# Mutating an antibody Fv against a bacterial RidA family protein

The target was a bacterial RidA family protein: MGDTIYVAGTVGFEYDTKTISDDPAEQTRQTFRNIESALAEIGSSFSDVVRMITYYTDQNDWDAIGEVLREQLKDVRPVNAGARVGLFDPRKVEISAIAVRKSI

The starting Fv, with heavy (HC) and light (LC) chains each numbered sequentially: VH: DVQLVESGGGLVQPGGSRKLSCSASGFTFSKFGMHWVRQAPEKGLEWVAYISYESGRIYYADTVKGRFTISRDDPKNTLFLQMTSLRSEDTAMYYCVRDAVYKDGVLEIFWGQGTTLTVSS VL: DIVMTQATSSVPVTPGESVSISCRSSKSLLNSQGSNRLYWFLQRPGQSPQLLIYRASNRASGVPDRFSGSGSGTAFTLTISRLEAEDVGVYYCMQSLQYPLTFGAGTKLELK

A model of the two together, with the target as the first chain:
């Protein structure tokens, strides 16, 4: 079964501007960009992701976060779960992922 | 420095149309969500619309829904507000606002200088 | 929609005094992280609004420590100690818990 890649919990920090959005949807979108970058560094892509766990802090944010998840995952259908947890402010969302790289 | 400069205001007849622009500089425009906020003469602030970066997530105040369209041209660092079916109640100073972000643990919000729209016969 | 209420529309002030401005919300602004999604802005005459306070009690960059915010849930207060002449203008509270974003009607501080 090819290489298994574990993407550690990733938050929506924007490294070029050194900022994090106050908007949970924008944090989620930036989290996806960060995971995509991490996968690309080792020759993988989001199409290799087979499982995700989305950690979030506030029930009021879930509709916005879920909208982004649905948009970002429409072409990739990993096993996905959400869990409400404590994260340090201003982080509202953290995503971990498992990818399986299919070829060398 | 962050700069936001609105333009395109002026006098418009009721039922008319107008497109406002906001030119951004001093930051990576394509990586920030943007708002329009208006202030009628001698009145308070009213949020009008929001557009996220890349996502296409767009929200409108009920008072403008169906008549106003927020959009952005990221290569040109420009935010737009297309307004149609204008009413006298739309008379206001219109501000371009960069969405709130934390930088070094401190929240930042930047406002433009505003452009005035007057809807009158 | 969350209604933001600033019951006082105008307050005559004198430099050096301490003044408080109230804001109430129709719904609790406290999120599950223990943060209140409440902002204070100042609009000086002829200027754009500027951020003073976020999360009910945190000063924005460059805001003097004579400005302080307090309160939680549905009731909030902005306090200006040792008021200066440059502090005149209109103070707005705003909630960022949910769309549509909504402002209070504003409280004007003006010199006596």
């Amino acid at each position: 079964m090819g290489d298994t890649i574990y993407v550690a919990g990733t938050v929506g920090f924007e490294y070029d501007t050194k900022t994090i959005s106050d908007d949970p949807a924008e944090q989620t979108r930036q989290t996806f960009r960060n995971i995509e970058s991490a996968l690309a560094e080792i020759g993988s892509s989001f199409s290799d992701v087979v499982r995700m766990i989305t950690y979030y802090t506030d029930q009021n944010d879930w509709d916005a976060i879920g909208e982004v998840l649905r948009e970002q995952l429409k072409d990739v259908r990993p096993v996905n779960a959400g869990a409400r947890v404590g994260l340090f402010d201003p982080r509202k969302v953290e995503i971990s992922a498992i990818a399986v790289r299919k070829s060398i | 420095d962050v700069q936001l400069v609105e333009s395109g205001g002026g006098l418009v007849q009721p039922g008319g149309s107008r497109k406002l622009s906001c030119s951004a500089s001093g930051f990576t425009f394509s990586k920030f969500g943007m708002h329009w906020v208006r202030q009628a003469p001698e009145k308070g602030l009213e949020w009008v619309a929001y557009i996220s970066y890349e996502s296409g997530r767009i929200y409108y105040a009920d008072t403008v829904k169906g008549r106003f369209t927020i959009s952005r041209d990221d290569p040109k660092n420009t935010l737009f507000l297309q307004m149609t079916s204008l009413r006298s109640e739309d008379t206001a100073m219109y501000y371009c606002v960069r969405d709130a972000v934390y930088k070094d643990g401190v929240l930042e919000i930047f406002w433009g200088q505003g452009t005035t729209l007057t809807v009158s016969s | 929609d969350i209604v933001m209420t600033q019951a006082t529309s105008s307050v005559p002030v004198t430099p050096g005094e301490s003044v408080s401005i109230s804001c109430r919300s129709s719904k609790s602004l406290l999120n599950s992280q223990g943060s209140n999604r409440l902002y204070w802005f100042l609009q000086r005459p002829g200027q754009s609004p500027q951020l003073l306070i976020y999360r009910a009690s945190n000063r924005a960059s460059g805001v003097p420590d004579r400005f302080s915010g307090s309160g939680s849930g549905t009731a909030f207060t902005l306090t200006i100690s040792r008021l200066e002449a440059e502090d005149v203008g209109v103070y707005y509270c705003m909630q960022s818990l949910q769309y549509p974003l909504t402002f209070g009607a504003g409280t004007k501080l003006e010199l006596k």

Every structure and binding effect described here was predicted by computation, not measured.

## 1. HC E54D and HC Y102W

HC E54D with HC Y102W left the Fv a stronger predicted binder than the starting design. In CDR-H2, the shorter acid at position 54 moved its salt bridge along a target helix from R33 to R29. In CDR-H3, tryptophan did what tyrosine had done: it paired backbones with target I20, lay against I20, D22 and P90, and hydrogen-bonded to D22. Nearby, HC R57 gained a salt bridge to target E26. Neither mutation could be credited alone, and this variant became the parent.

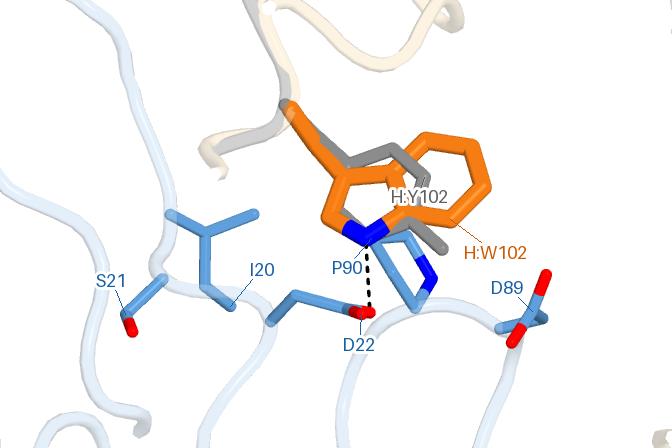
HC Y102W beside target I20, D22 and P90, with the old side chain gray, the new one orange and target residues blue. Each close-up shows one of several predicted models, with close polar atoms joined by dashes; the description keeps to bonds found in a majority of the models.

## 2. HC Y50E and LC N31S

HC Y50E with LC N31S left the modelled hold on the target far looser than the parent's. HC Y50 had hydrogen-bonded to target E26, and LC N31, in CDR-L1, had rested against target D58. The variant could not be placed reliably. Repulsion was a plausible cause, since the new glutamate would face the acidic target residues D23 and E26.

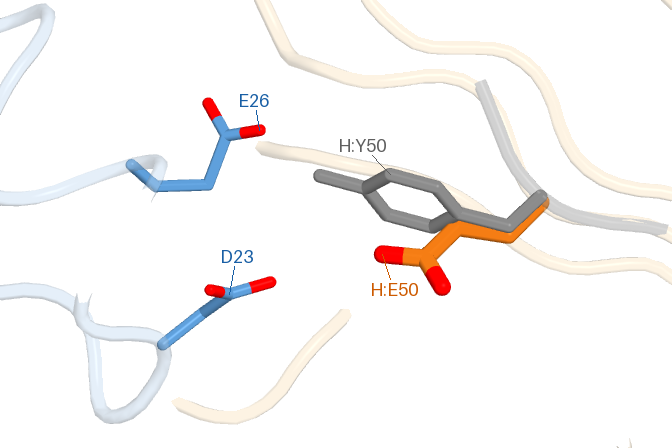
HC Y50E overlaid on the parent's pose, near target D23 and E26.

## 3. HC V101I and HC W102L

HC V101I with HC W102L was predicted to be a strongly affinity-reducing change. In the parent, HC V101 had touched target T19, while HC W102 had covered target I20, D22 and P90. No dependable complex emerged. Leucine lacks both a broad ring and a side-chain hydrogen-bond donor, which may have mattered, although the bulkier isoleucine could also have contributed.

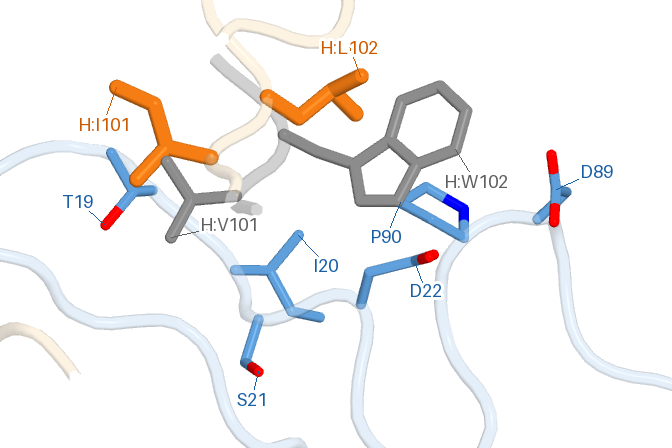
HC V101I and W102L superimposed on the parent's pose, with target T19, I20, D22 and P90.

## 4. HC V101L and LC Y39G

After HC V101L and LC Y39G, predicted binding deteriorated sharply. The binding geometry became uncertain. Glycine could not supply the hydrogen bond from LC Y39 to target D22, and leucine may have fitted poorly where valine had met target T19. Both enlargements of HC V101 had come with the loss of a partner for target D22, so neither showed that valine itself was required.

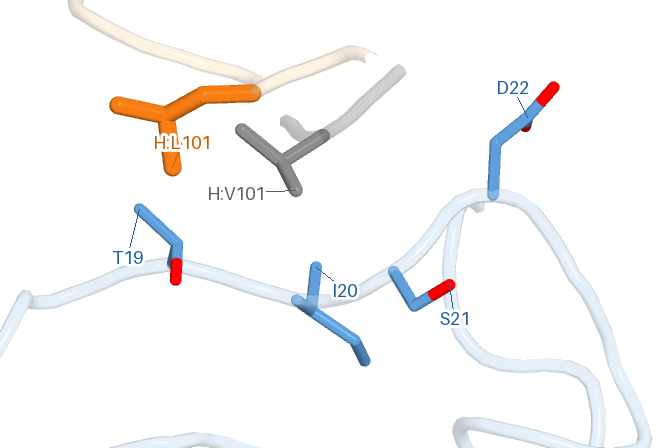
HC V101L placed on the parent's pose, alongside target T19 to D22.

## 5. HC D54I and LC R37D

With HC D54I and LC R37D, affinity was expected to decrease greatly. The parent had salt bridges from HC D54 to target R29 and from LC R37 to target D22, and neither replacement could preserve its bridge. Aspartate might have suited nearby target K92, but would also have faced the negative charge of D22. Without a trustworthy structure, this remained an inference.

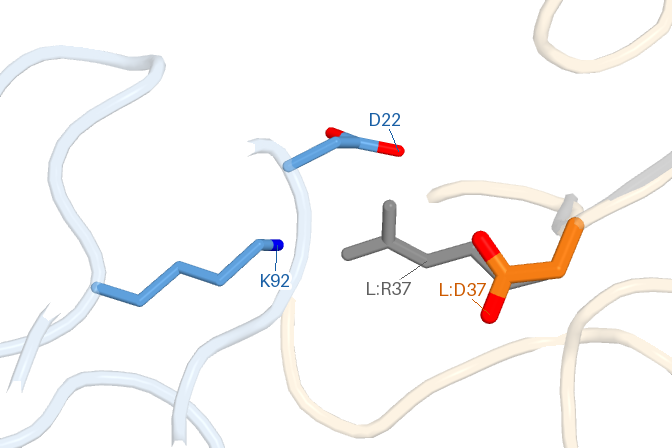
LC R37D overlaid on the parent's pose, with target D22 and K92.

## 6. HC Y50R and HC S52N

HC Y50R with HC S52N left the Fv an about equally good binder in the prediction. Arginine replaced tyrosine's hydrogen bond to target E26 with salt bridges to D23 and E26, and asparagine settled against E26, which serine had only grazed. However, HC R57 lost its own bridge to that glutamate, so the new arginine may largely have taken over an existing job. The parent was retained.

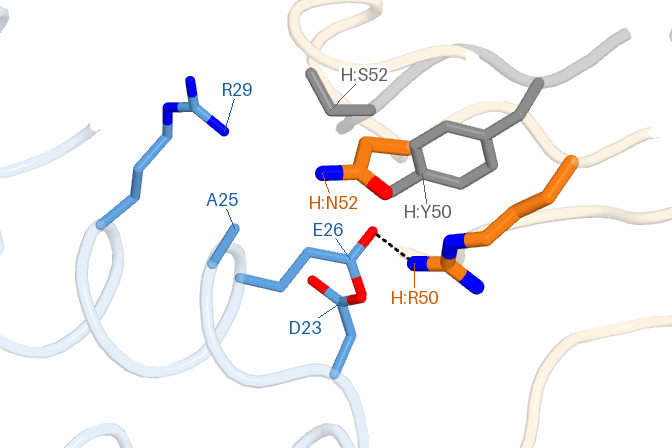
HC Y50R and S52N near target D23, A25, E26 and R29.

## 7. HC F32N and HC S52D

HC F32N with HC S52D made the predicted grip much looser. HC F32, in CDR-H1, had leaned on target T17, and HC S52 had sat at the edge of target E26. The variant had no well-defined placement. Losing the aromatic surface, bringing an acid toward target E26, or both could have been responsible.

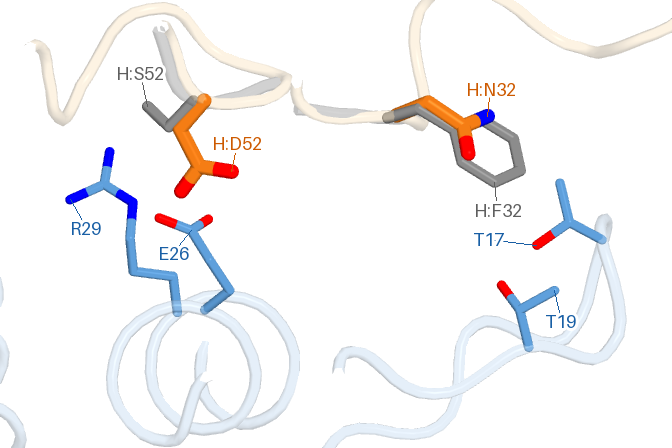
HC F32N and S52D superimposed on the parent's pose, with target T17, T19, E26 and R29.

## 8. HC K31E and LC N31F

HC K31E with LC N31F was computed to reduce affinity substantially. HC K31 had formed salt bridges with E14 and D16 in a target loop, so reversing its charge probably turned attraction into repulsion. Phenylalanine would also have put a large hydrophobic ring where LC N31 had met target D58. There was no reliable complex in which to check either idea.

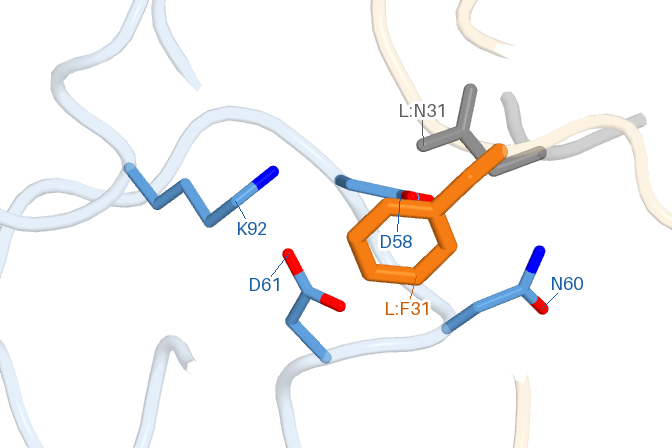
LC N31F placed on the parent's pose, near target D58, N60, D61 and K92.

## 9. HC K31N and LC S32Q

Modelled binding deteriorated after HC K31N and LC S32Q. Neutral asparagine gave up lysine's bridges to target E14 and D16 and only brushed the surface. Glutamine lost serine's side-chain hydrogen bond to target D58 but kept the backbone one, and reached target Q59 and R84. These additions apparently did not offset the losses, consistent with a useful role for positive charge at HC 31.

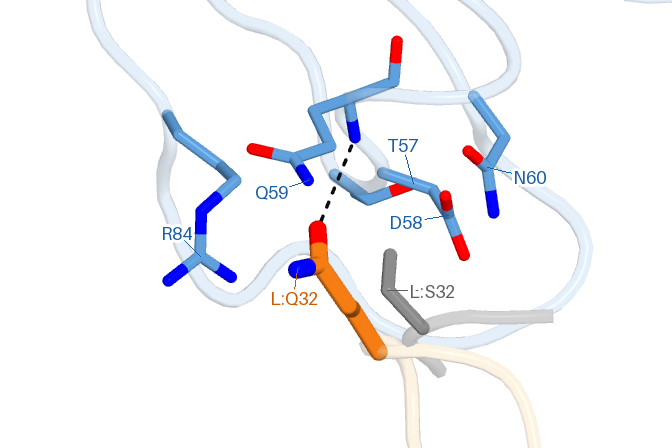
LC S32Q with target T57, D58, Q59, N60 and R84.

## 10. HC G33A and HC Y53R

With HC G33A and HC Y53R, affinity was expected to increase. Tyrosine had simply rested against target R33. Arginine kept that contact despite the like charge, and added a salt bridge to target E14 and a hydrogen bond to Q30. HC D54 also gained a bridge to target R33, perhaps easing the repulsion. HC 33 made no lasting target contact before or after, though alanine might have stiffened CDR-H1. Both mutations were carried into the new parent.

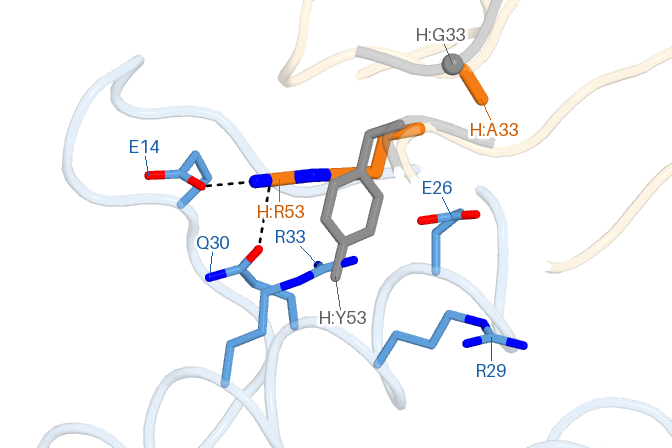
HC Y53R and G33A with target E14, E26, R29, Q30 and R33.

## 11. HC F32W and LC R37P

HC F32W with LC R37P left the Fv a weaker predicted binder. The larger ring touched target T19 instead of T17. LC R37, which in this parent bridged to target D61, gave way to a proline with no consistent contact. The lost charge or proline's constraint on CDR-L1 may have hurt, as may the ring's shift, even though LC R55 gained a bridge to target D22.

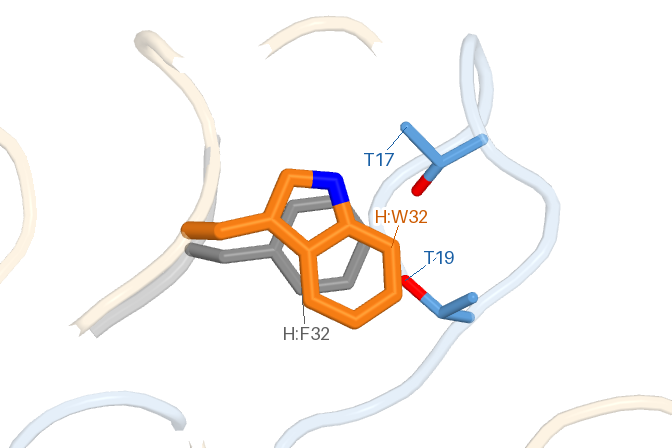
HC F32W beside target T17 and T19.

## 12. HC S52H and HC A100S

HC S52H with HC A100S left the computed hold looser than the parent's. Histidine hydrogen-bonded to target R29, but HC D54 lost its bridge to that residue and HC Y50 lost its bond to target E26. In CDR-H3, serine did not keep alanine's backbone hydrogen bond to target D22. The new contact seemed to come at the expense of established ones.

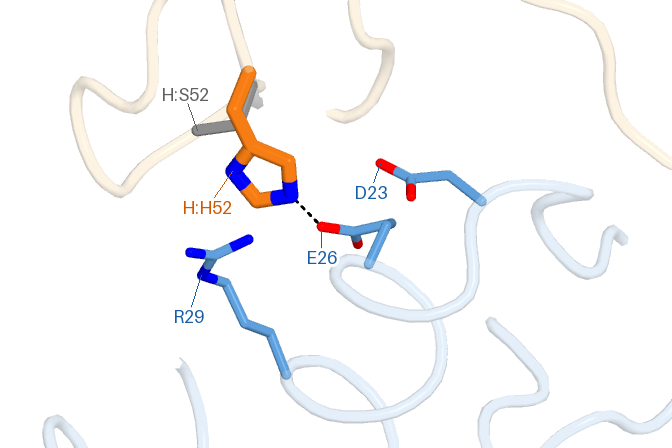
HC S52H near target D23, E26 and R29.

## 13. LC N31S

LC N31S was predicted to be an affinity-enhancing change. Asparagine had pressed against target D58, whereas serine only skimmed D58 and N60, and LC Q33 lost a hydrogen bond to target T57. The contacts did not readily explain the gain. The result did point to HC Y50E as the likelier liability in variant 2, although the background differed. This variant became the parent.

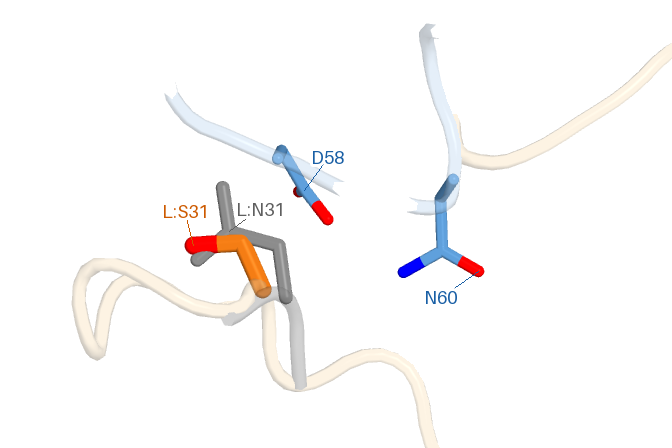
LC N31S beside target D58 and N60.

## 14. HC G56S and LC Y39R

After HC G56S and LC Y39R, predicted binding improved. Arginine turned tyrosine's hydrogen bond with target D22 into a salt bridge, a plausible advantage on so acidic a surface. HC S56 just reached target E71, where glycine had made no stable contact, and neighbouring HC R57 gained packing against target V68. The contributions could not be separated, and both mutations were kept.

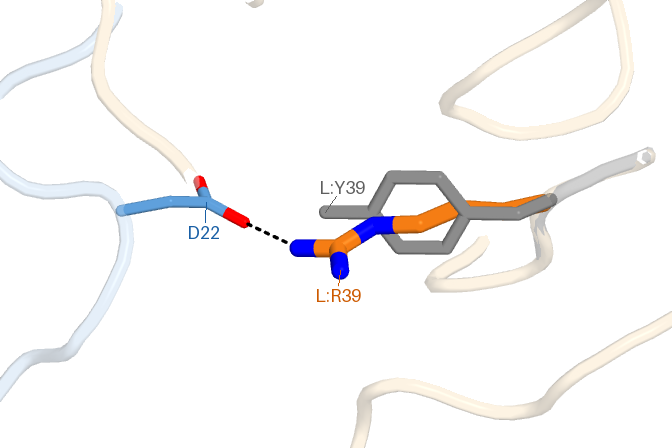
LC Y39R beside target D22.

## 15. HC W102Y

With HC W102Y, affinity was expected to stay about the same. The restored tyrosine kept the backbone pairing with target I20, the packing against I20, D22 and P90, and the hydrogen bond to D22. Either ring appeared to serve, hinting that HC E54D had mattered more in variant 1, though other positions had changed since. The parent kept its tryptophan.

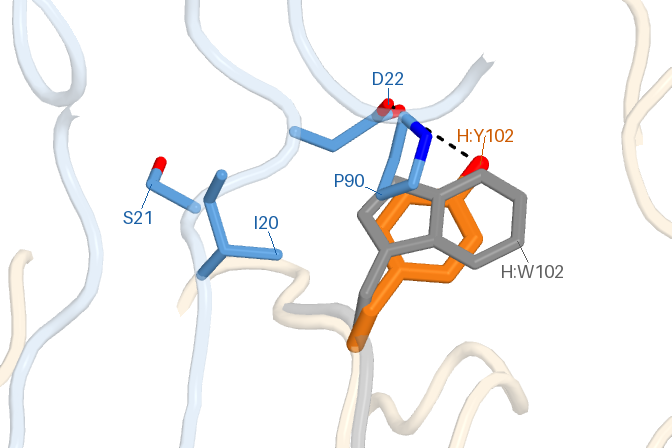
HC W102Y with target I20, S21, D22 and P90.

## The final design and what the target favored

The best design was variant 14, predicted to bind far better than the start, with a confidently modelled interface. It carried HC G33A, Y53R, E54D, G56S and Y102W, together with LC N31S and Y39R.

Its sequence was: VH: DVQLVESGGGLVQPGGSRKLSCSASGFTFSKFAMHWVRQAPEKGLEWVAYISRDSSRIYYADTVKGRFTISRDDPKNTLFLQMTSLRSEDTAMYYCVRDAVWKDGVLEIFWGQGTTLTVSS VL: DIVMTQATSSVPVTPGESVSISCRSSKSLLSSQGSNRLRWFLQRPGQSPQLLIYRASNRASGVPDRFSGSGSGTAFTLTISRLEAEDVGVYYCMQSLQYPLTFGAGTKLELK

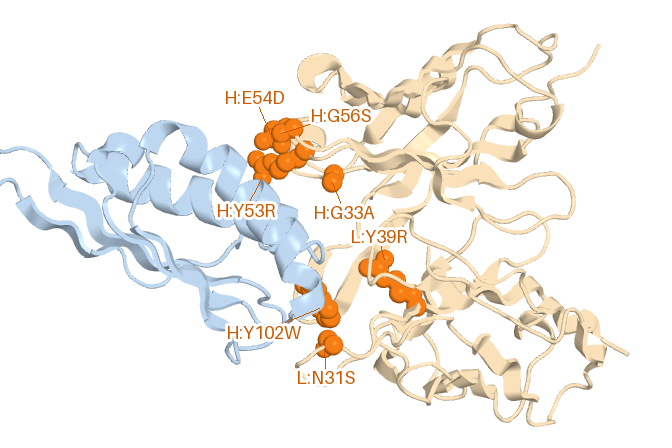
The final complex, with the target pale blue, the Fv pale orange and side chains that differ from the start as orange spheres.

The predictions favored positive charges and hydrogen-bond donors facing the target's acids: HC K31 at target E14 and D16, HC R53 at E14, HC Y50 and HC R57 at E26, LC R39 at D22, LC R37 at D58 and D61, and LC R55 at D89. The basic patch of target R29 and R33 was instead matched by a short acid, HC D54.

In CDR-H3, they favored an aromatic hydrogen-bond donor at HC 102, either tyrosine or tryptophan, with the backbone bonds to target I20 and D22 intact. At LC 31, serine was preferred to asparagine.

They disfavored variants that put acids near target acids (HC 31, 50 and 52, and LC 37), removed the charge at HC 31 or LC 37, stripped target D22 of a partner, or altered HC F32, A100 or V101. All of these changes came in pairs, so each is a caution about a position and not proof against a single residue.